The target is a PTS EIIB type-3 domain-containing protein from Thomasclavelia; the sequence used here may be just one domain of it. The binding site centres on two loops, with neighbouring helices and strands at its edges.

Target sequence: MKRILLLCAAGITTSLLTKKLDDLIREVNEEYQVIACPVAEVAIQGIQAEILLLSPQVRFNYAKIQQMFPDKLVLKIGAEDYKNLNAEKIIKDLKNNLK

Starting design, an 89-residue minibinder: GSESANEAFKAALLDMFPTARGYVRRINRAGNRRKRRLTLRGYRRISRRYRRVIRRFKAAGGDAELLENAEFFFEEADDYYNEVLREVA

Predicted structure:
Amino acid sequence: MKRILLLCAAGITTSLLTKKLDDLIREVNEEYQVIACPVAEVAIQGIQAEILLLSPQVRFNYAKIQQMFPDKLVLKIGAEDYKNLNAEKIIKDLKNNLK
Amino acid sequence: GSESANEAFKAALLDMFPTARGYVRRINRAGNRRKRRLTLRGYRRISRRYRRVIRRFKAAGGDAELLENAEFFFEEADDYYNEVLREVA
């Protein structure tokens, strides 16, 4: 099972968005799962992740996280997409970056 | 300089996140009386730190994009705490 981490600050909105993303990605590719990860744990949990998605609250840490995992895909989620739980748009953006 | 203020601000936010997460986890598991008590405590603590950190950052002429990220965090936390307080009123 390949992991996509949704990086968060406090975990308030993350569980619903995580489930929506997980459901959608499984429809496209059953090998992937989406799991929430507090940004404080990224150095450890990121090792086994294939893709890192940054929630808006933690986007400021993008450069440091990309440096930590130079060969991994690190994407910033737009504030509107996150706020509106627009999982379809987030998956579309993710797919566009995999090519 | 503003670069130093930006880095101090990022560090302050990163330091605040585990505390905020801890409150959310405990509140979500708690029964109504404990949930109310934890929410009031968490709301007060996070709000106080946030206001202090933001005030210092603005006074230092900090980056507007970083401020926007922090405001998103606090708005989300504020909405959560108030929703919980309405539930257990």
């Amino acid at each position: 099972m390949k992991r996509i981490l949704l990086l968060c600050a406090a975990g308030i909105t993350t569980s619903l968005l995580t489930k929506k993303l997980d459901d959608l990605i499984r429809e496209v590719n059953e090998e992937y799962q989406v799991i929430a990860c507090p940004v404080a744990e990224v150095a450890i949990q990121g090792i086994q992740a294939e893709i890192l998605l940054l929630s808006p609250q933690v986007r400021f840490n993008y450069a440091k996280i990309q440096q930590m995992f130079p060969d991994k895909l690190v994407l910033k989620i737009g504030a509107e997409d996150y706020k509106n739980l627009n999982a379809e748009k987030i998956i579309k953006d993710l797919k566009n970056n995999l090519k | 300089g503003s670069e130093s203020a930006n880095e101090a601000f990022k560090a302050a936010l990163l330091d605040m996140f585990p505390t905020a997460r801890g409150y959310v986890r405990r509140i979500n598991r708690a029964g109504n009386r404990r949930k109310r008590r934890l929410t009031l405590r968490g709301y007060r603590r996070i709000s106080r730190r946030y206001r202090r950190v933001i005030r210092r950052f603005k006074a230092a002429g900090g980056d507007a994009e970083l401020l926007e990220n922090a405001e998103f965090f606090f708005e989300e936390a504020d909405d959560y705490y108030n929703e919980v307080l309405r539930e257990v009123a």

All structures and binding effects described here are computed, and none has been measured.

At the start, binder helices 1 and 3 face the target. The binder's Lys10, Leu13, Leu14, Phe17 and Leu66 gather around target Phe60, while its Val24, Glu76 and Tyr80 meet target Ile12. Each variant is built from, and compared with, the best design so far, called the working design.

What does A11T/N69S/A77V do to the starting design? Predicted affinity increases, and this becomes the working design. In binder helix 3, Asn69 only grazes target Pro56, Gln57, Arg59 and Phe60, whereas Ser69 hydrogen-bonds to the Pro56 backbone and rests against Gln57 and Phe60. Binder Glu68 also gains a salt bridge to target Arg59. Thr11 in helix 1 makes no lasting contact, and Val77 brushes target Ile12 as alanine did. A short hydroxyl side chain fitting close to the loop is the likeliest explanation, though the substitutions are not tested separately.

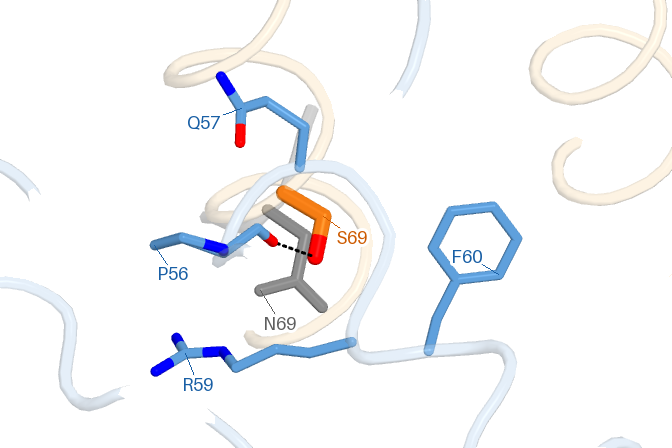
N69S beside target Pro56, Gln57, Arg59 and Phe60, with the old side chain gray, the new one orange and target residues blue. In every panel, a dashed line is a polar contact in that particular model; the description keeps to bonds found in a majority of the models.

How does K10M/E68L/F72H fare? It is far less likely to bind, by the model, which cannot place it reliably on the target. The variant replaces binder Lys10, which lies against target Phe60; Glu68, the partner of target Arg59; and Phe72, which covers target Pro56, Gln57 and Ala79. Leucine cannot form a salt bridge, but any of the substitutions could be responsible.

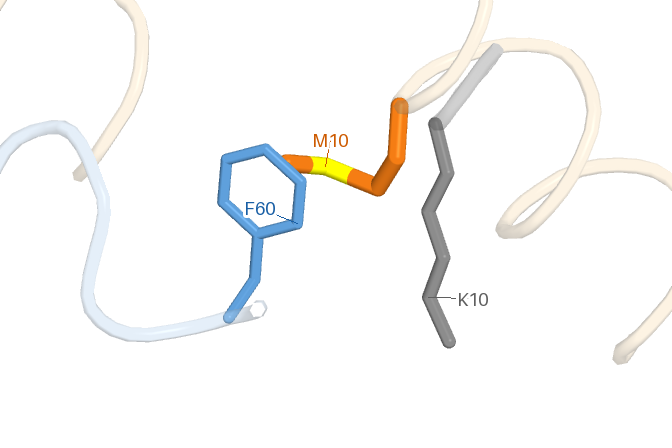
K10M near target Phe60, with the variant laid onto the earlier design's pose.

What about K10M/E76K/V77A? Predicted affinity is much lower, and no dependable binding arrangement emerges. Binder Glu76, in helix 3, touches target Ile12 and hydrogen-bonds to Gln57 and to Thr13, including its backbone. Lysine reverses the charge and cannot accept hydrogen bonds through its side chain. That may explain the loss, but K10M is present again, and V77A shortens a residue near target Ile12.

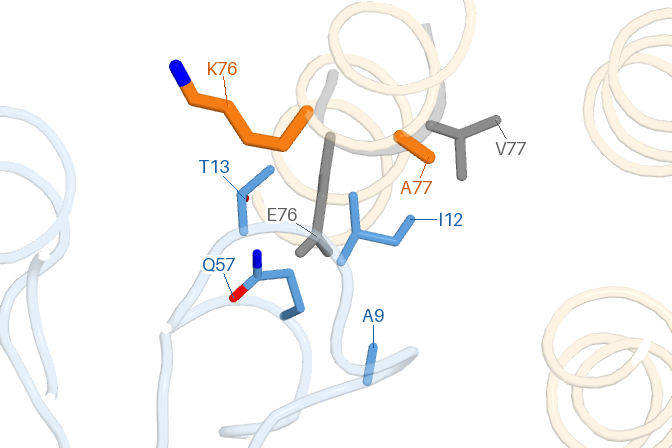
E76K/V77A overlaid on the earlier design's pose, with target Ala9, Ile12, Thr13 and Gln57.

What happens with F72A alone? It is predicted to strengthen binding and is carried forward. Ala72, in binder helix 3, gives up the ring's contact with target Ala79 but still meets Pro56 and Gln57. Meanwhile, binder Ser69 gains a hydrogen bond to the backbone of target Phe60. Removing bulk may let the helix settle better against this loop.

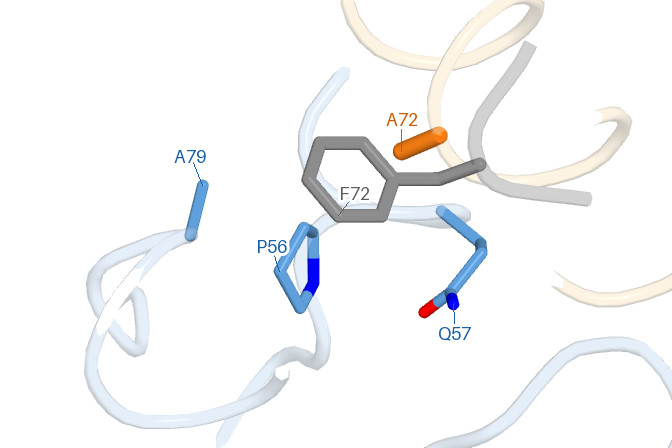
F72A with target Pro56, Gln57 and Ala79.

What is the effect of L13I in binder helix 1? Predicted affinity decreases sharply, and the model finds no convincing complex. Leu13 sits against the ring of target Phe60. Isoleucine is equally large and hydrophobic but branches nearer the backbone, so shape appears to matter here as well as oiliness.

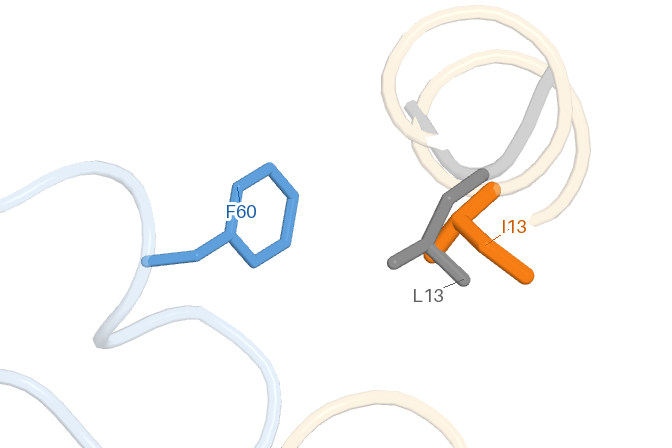
L13I next to target Phe60.

How does R21T/V24R/S69G compare? It is expected to hurt greatly, leaving the binder's position uncertain. In binder helix 1, Arg21 lies along target Ala10 and Pro38, and Val24 touches Ile12. Threonine shortens the reach of the first, and arginine puts a long, charged group at the second. Glycine removes the hydroxyl of binder Ser69 from the target's Pro56–Phe60 loop. Each could plausibly contribute.

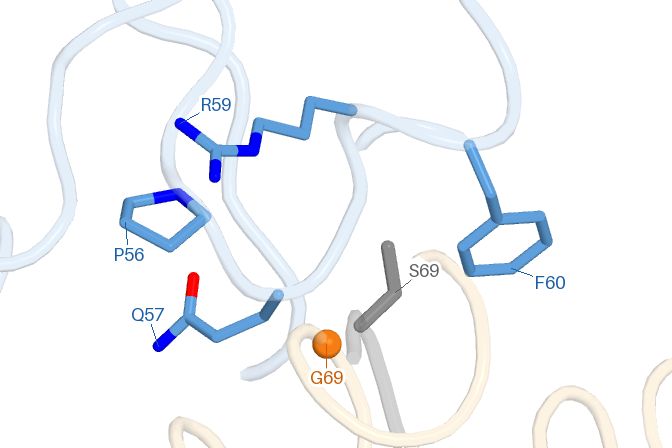
S69G with target Pro56, Gln57, Arg59 and Phe60.

And A20V, in binder helix 1? Predicted affinity is lower, so the working design stands. Alanine only skims target Ala10, and valine presses against it more fully, but binder Ser69 loses its contact with target Gln57. The extra bulk may nudge the binder, improving one contact at the expense of another.

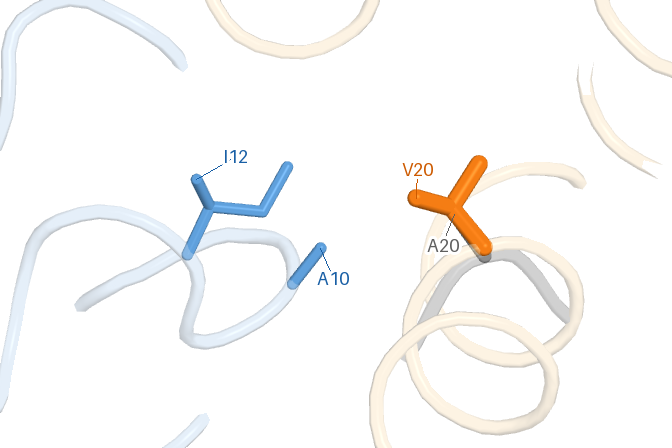
A20V near target Ala10 and Ile12.

What follows from N28R/I54Y/Y80F? Predicted affinity is higher, making this the new working design. Asn28 in binder helix 1 has no steady partner, but the longer Arg28 hydrogen-bonds to the backbone of target Gly11 and Ile12. Phe80 keeps tyrosine's contact with target Ile12, and position 54 in helix 2 stays out of the interface. Binder Glu65 also gains contact with target Phe60 and a salt bridge to target Lys76. Arginine is a good donor for backbone carbonyls and may drive the gain, although no variant isolates it.

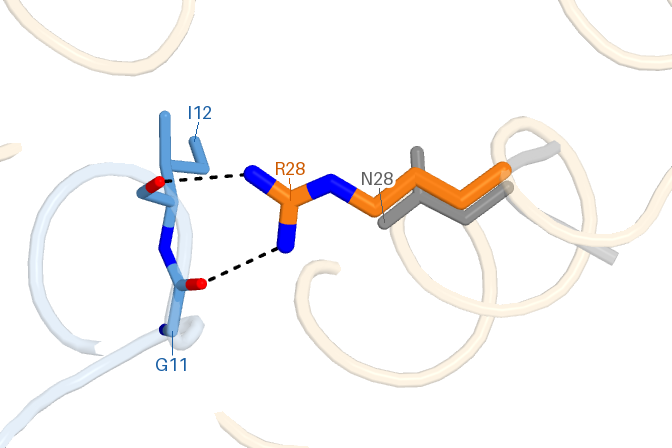
N28R with target Gly11 and Ile12.

What does K10A/L13M/F17L do in binder helix 1? This variant is predicted to weaken binding severely and has no reliable docked position. All of the replaced residues touch target Phe60, and Phe17 also reaches target Ala9, Val39 and Val58. Leucine probably fills that hydrophobic hollow less well than a ring, though the changes at positions 10 and 13 could matter as much.

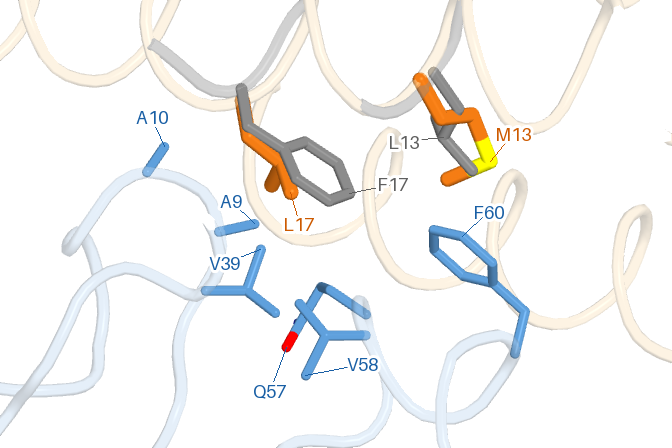
F17L/L13M laid onto the earlier design's pose, with target Ala9, Ala10, Val39, Gln57, Val58 and Phe60.

How does the model respond to L13V/F17M/E76Y? Predicted affinity falls a long way, and the binder cannot be placed with confidence. Beside target Phe60, valine shortens binder Leu13 and flexible methionine replaces the Phe17 ring. Tyrosine removes the carboxylate that binder Glu76 offers target Thr13 and Gln57. With both regions altered, their effects cannot be separated.

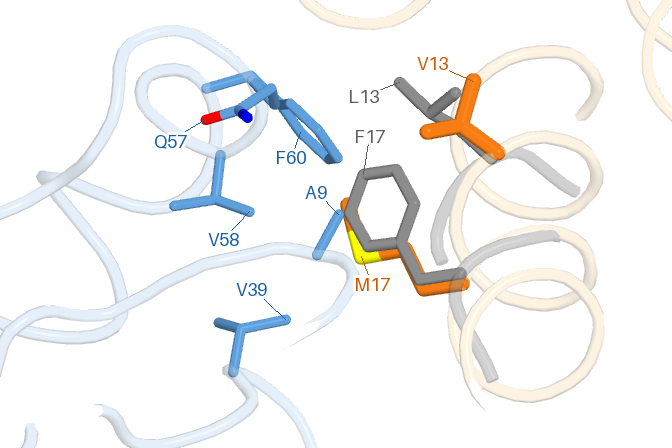
F17M/L13V with target Ala9, Val39, Gln57, Val58 and Phe60.

What comes of E71R in binder helix 3? Predicted affinity is essentially unchanged, and the substitution is not kept. Neither glutamate nor arginine holds a contact with the target here, which probably explains why reversing the charge matters so little.

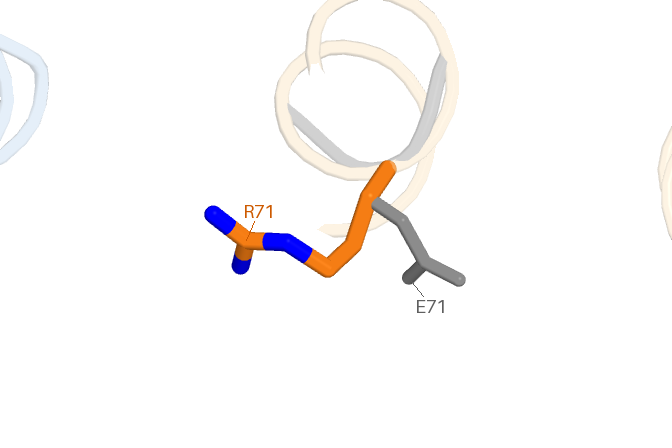
E71R, with no target residue close enough to be drawn.

What does K10A do by itself? It is expected to hurt substantially. Binder Lys10 rests on target Phe60, presumably through its long hydrocarbon stem, whereas alanine makes no stable contact. Binder Ser69 also loses its hydrogen bond to the target Pro56 backbone, suggesting that the disturbance spreads to helix 3. This substitution could account for much of the loss seen with K10A/L13M/F17L.

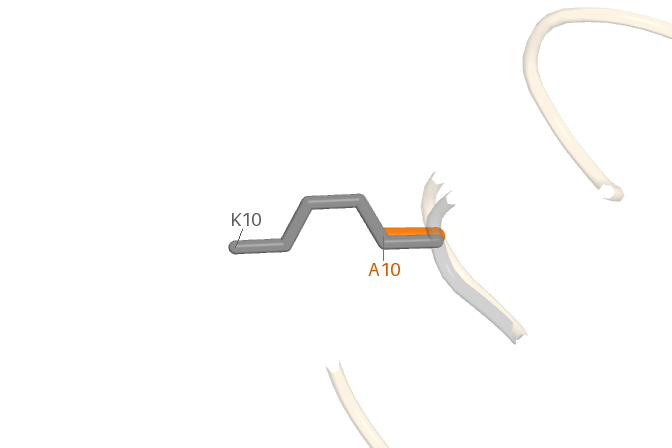
K10A with the old binder laid onto the new pose and no target residue near enough to show.

And D78E, in binder helix 3? Predicted affinity stays about level, and the working design keeps aspartate. The side chain grows slightly and retains its charge, but neither version engages the target.

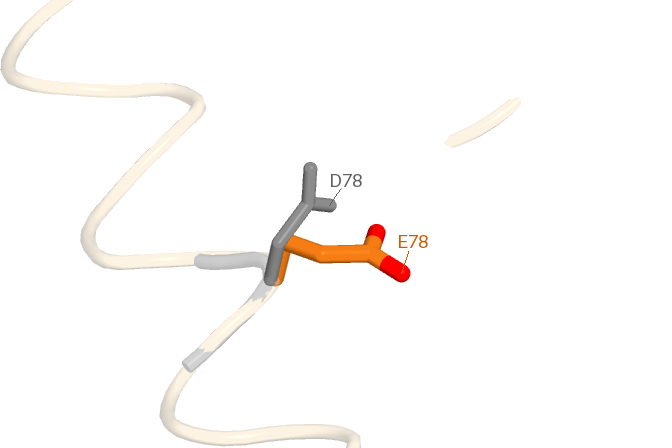
D78E, with no target residue within drawing distance.

Where does L13M/F17S/F80M leave the design? It is much less likely to bind, by the model, and no trustworthy complex forms. Small, polar serine is an unlikely substitute for binder Phe17 among target Ala9, Val39, Val58 and Phe60. The methionines also reshape the binder's contacts with target Phe60 and Ile12, so serine cannot be singled out.

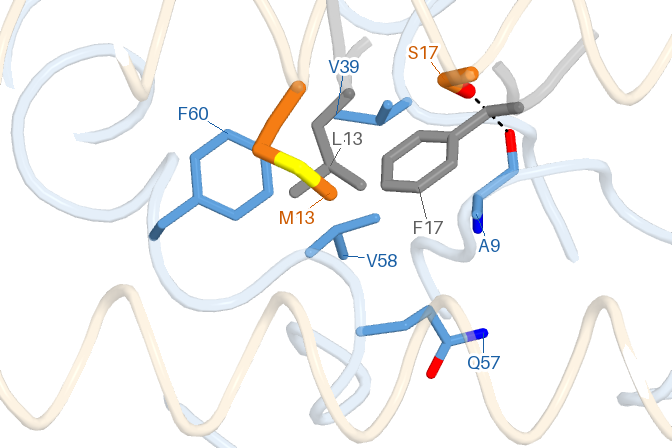
F17S/L13M with target Ala9, Val39, Gln57, Val58 and Phe60.

What is the result of A20F/E76F/V77W? Predicted affinity decreases steeply, with no well-defined binding position. Binder Ala20 and Val77 only brush target Ala10 and Ile12, respectively, and may lack room for large rings. Phenylalanine also cannot make the hydrogen bonds of binder Glu76 to target Thr13 and Gln57. Crowding, lost polar contacts or both could be the cause.

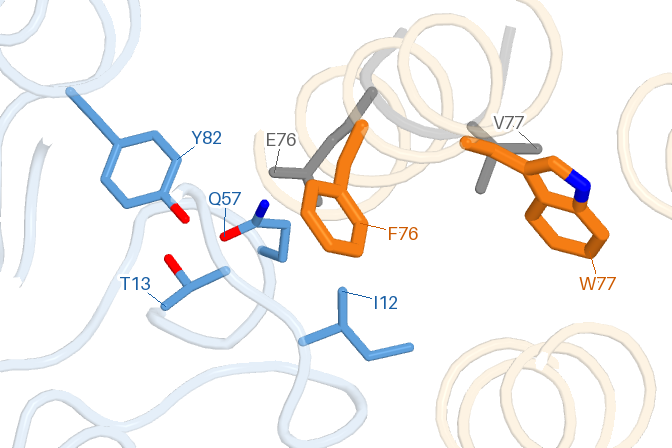
E76F/V77W with target Ile12, Thr13, Gln57 and Tyr82.

How does F17Y/R21W/S69Y turn out? It is predicted to weaken binding greatly, and the model settles on no credible placement. Tyrosine adds a hydroxyl to binder Phe17 in hydrophobic surroundings, and tryptophan replaces the flexible Arg21 beside target Ala10 and Pro38. At binder position 69, tyrosine is probably too large to reproduce serine's close approach to the target backbone. Their individual effects remain unknown.

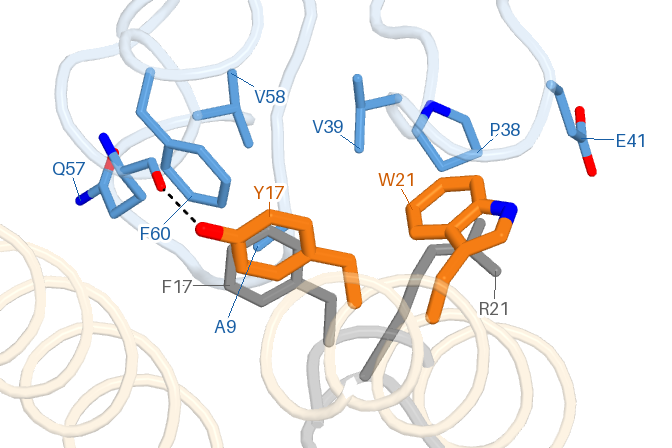
F17Y/R21W with target Ala9, Pro38, Val39, Glu41, Gln57, Val58 and Phe60.

The best design overall carries A11T/N28R/I54Y/N69S/F72A/A77V/Y80F. Its predicted affinity is far higher than at the start, and its interface is modelled with confidence.

Final design: GSESANEAFKTALLDMFPTARGYVRRIRRAGNRRKRRLTLRGYRRISRRYRRVYRRFKAAGGDAELLESAEAFFEEVDDFYNEVLREVA

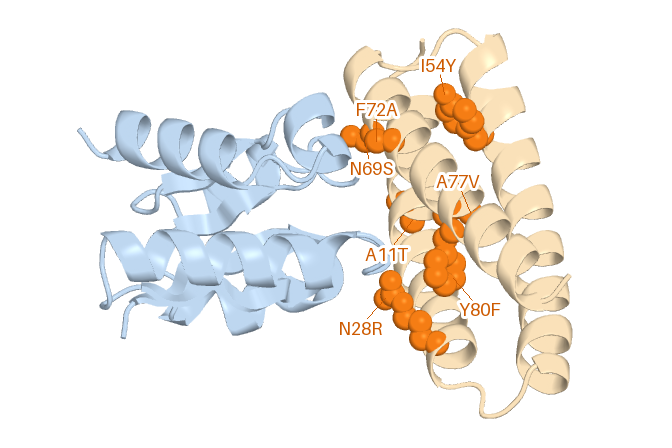
The whole final complex, with the target pale blue, the binder pale orange and side chains that differ from the start as orange spheres.

The predictions favor a binder that surrounds target Phe60 with closely fitted side chains: Lys10, Leu13, Leu14, Phe17 and Leu66. Single substitutions support a long side chain at binder position 10 and leucine's particular shape at 13; the case for Phe17 rests on combined changes. Against the target's Pro56–Phe60 loop, they favor small binder residues, with serine at 69 bonding to the backbone and alanine at 72.

Around target Ile12, the favored design supplies hydrophobic contact from Val24 and Phe80, backbone hydrogen bonds from Arg28, and the Glu76 carboxylate for target Thr13 and Gln57. Binder Arg21 lies along target Ala10 and Pro38, Phe73 meets target Ala9 and Gln57, and Glu65 and Glu75 pair with target Lys76 and Lys83, respectively.

The predictions argue against cutting binder position 10 back to alanine, branching near the backbone at 13, and adding bulk at 20 or 72. Replacing binder Phe17, Arg21, Ser69 or Glu76 also looks risky, although each is changed only alongside other substitutions.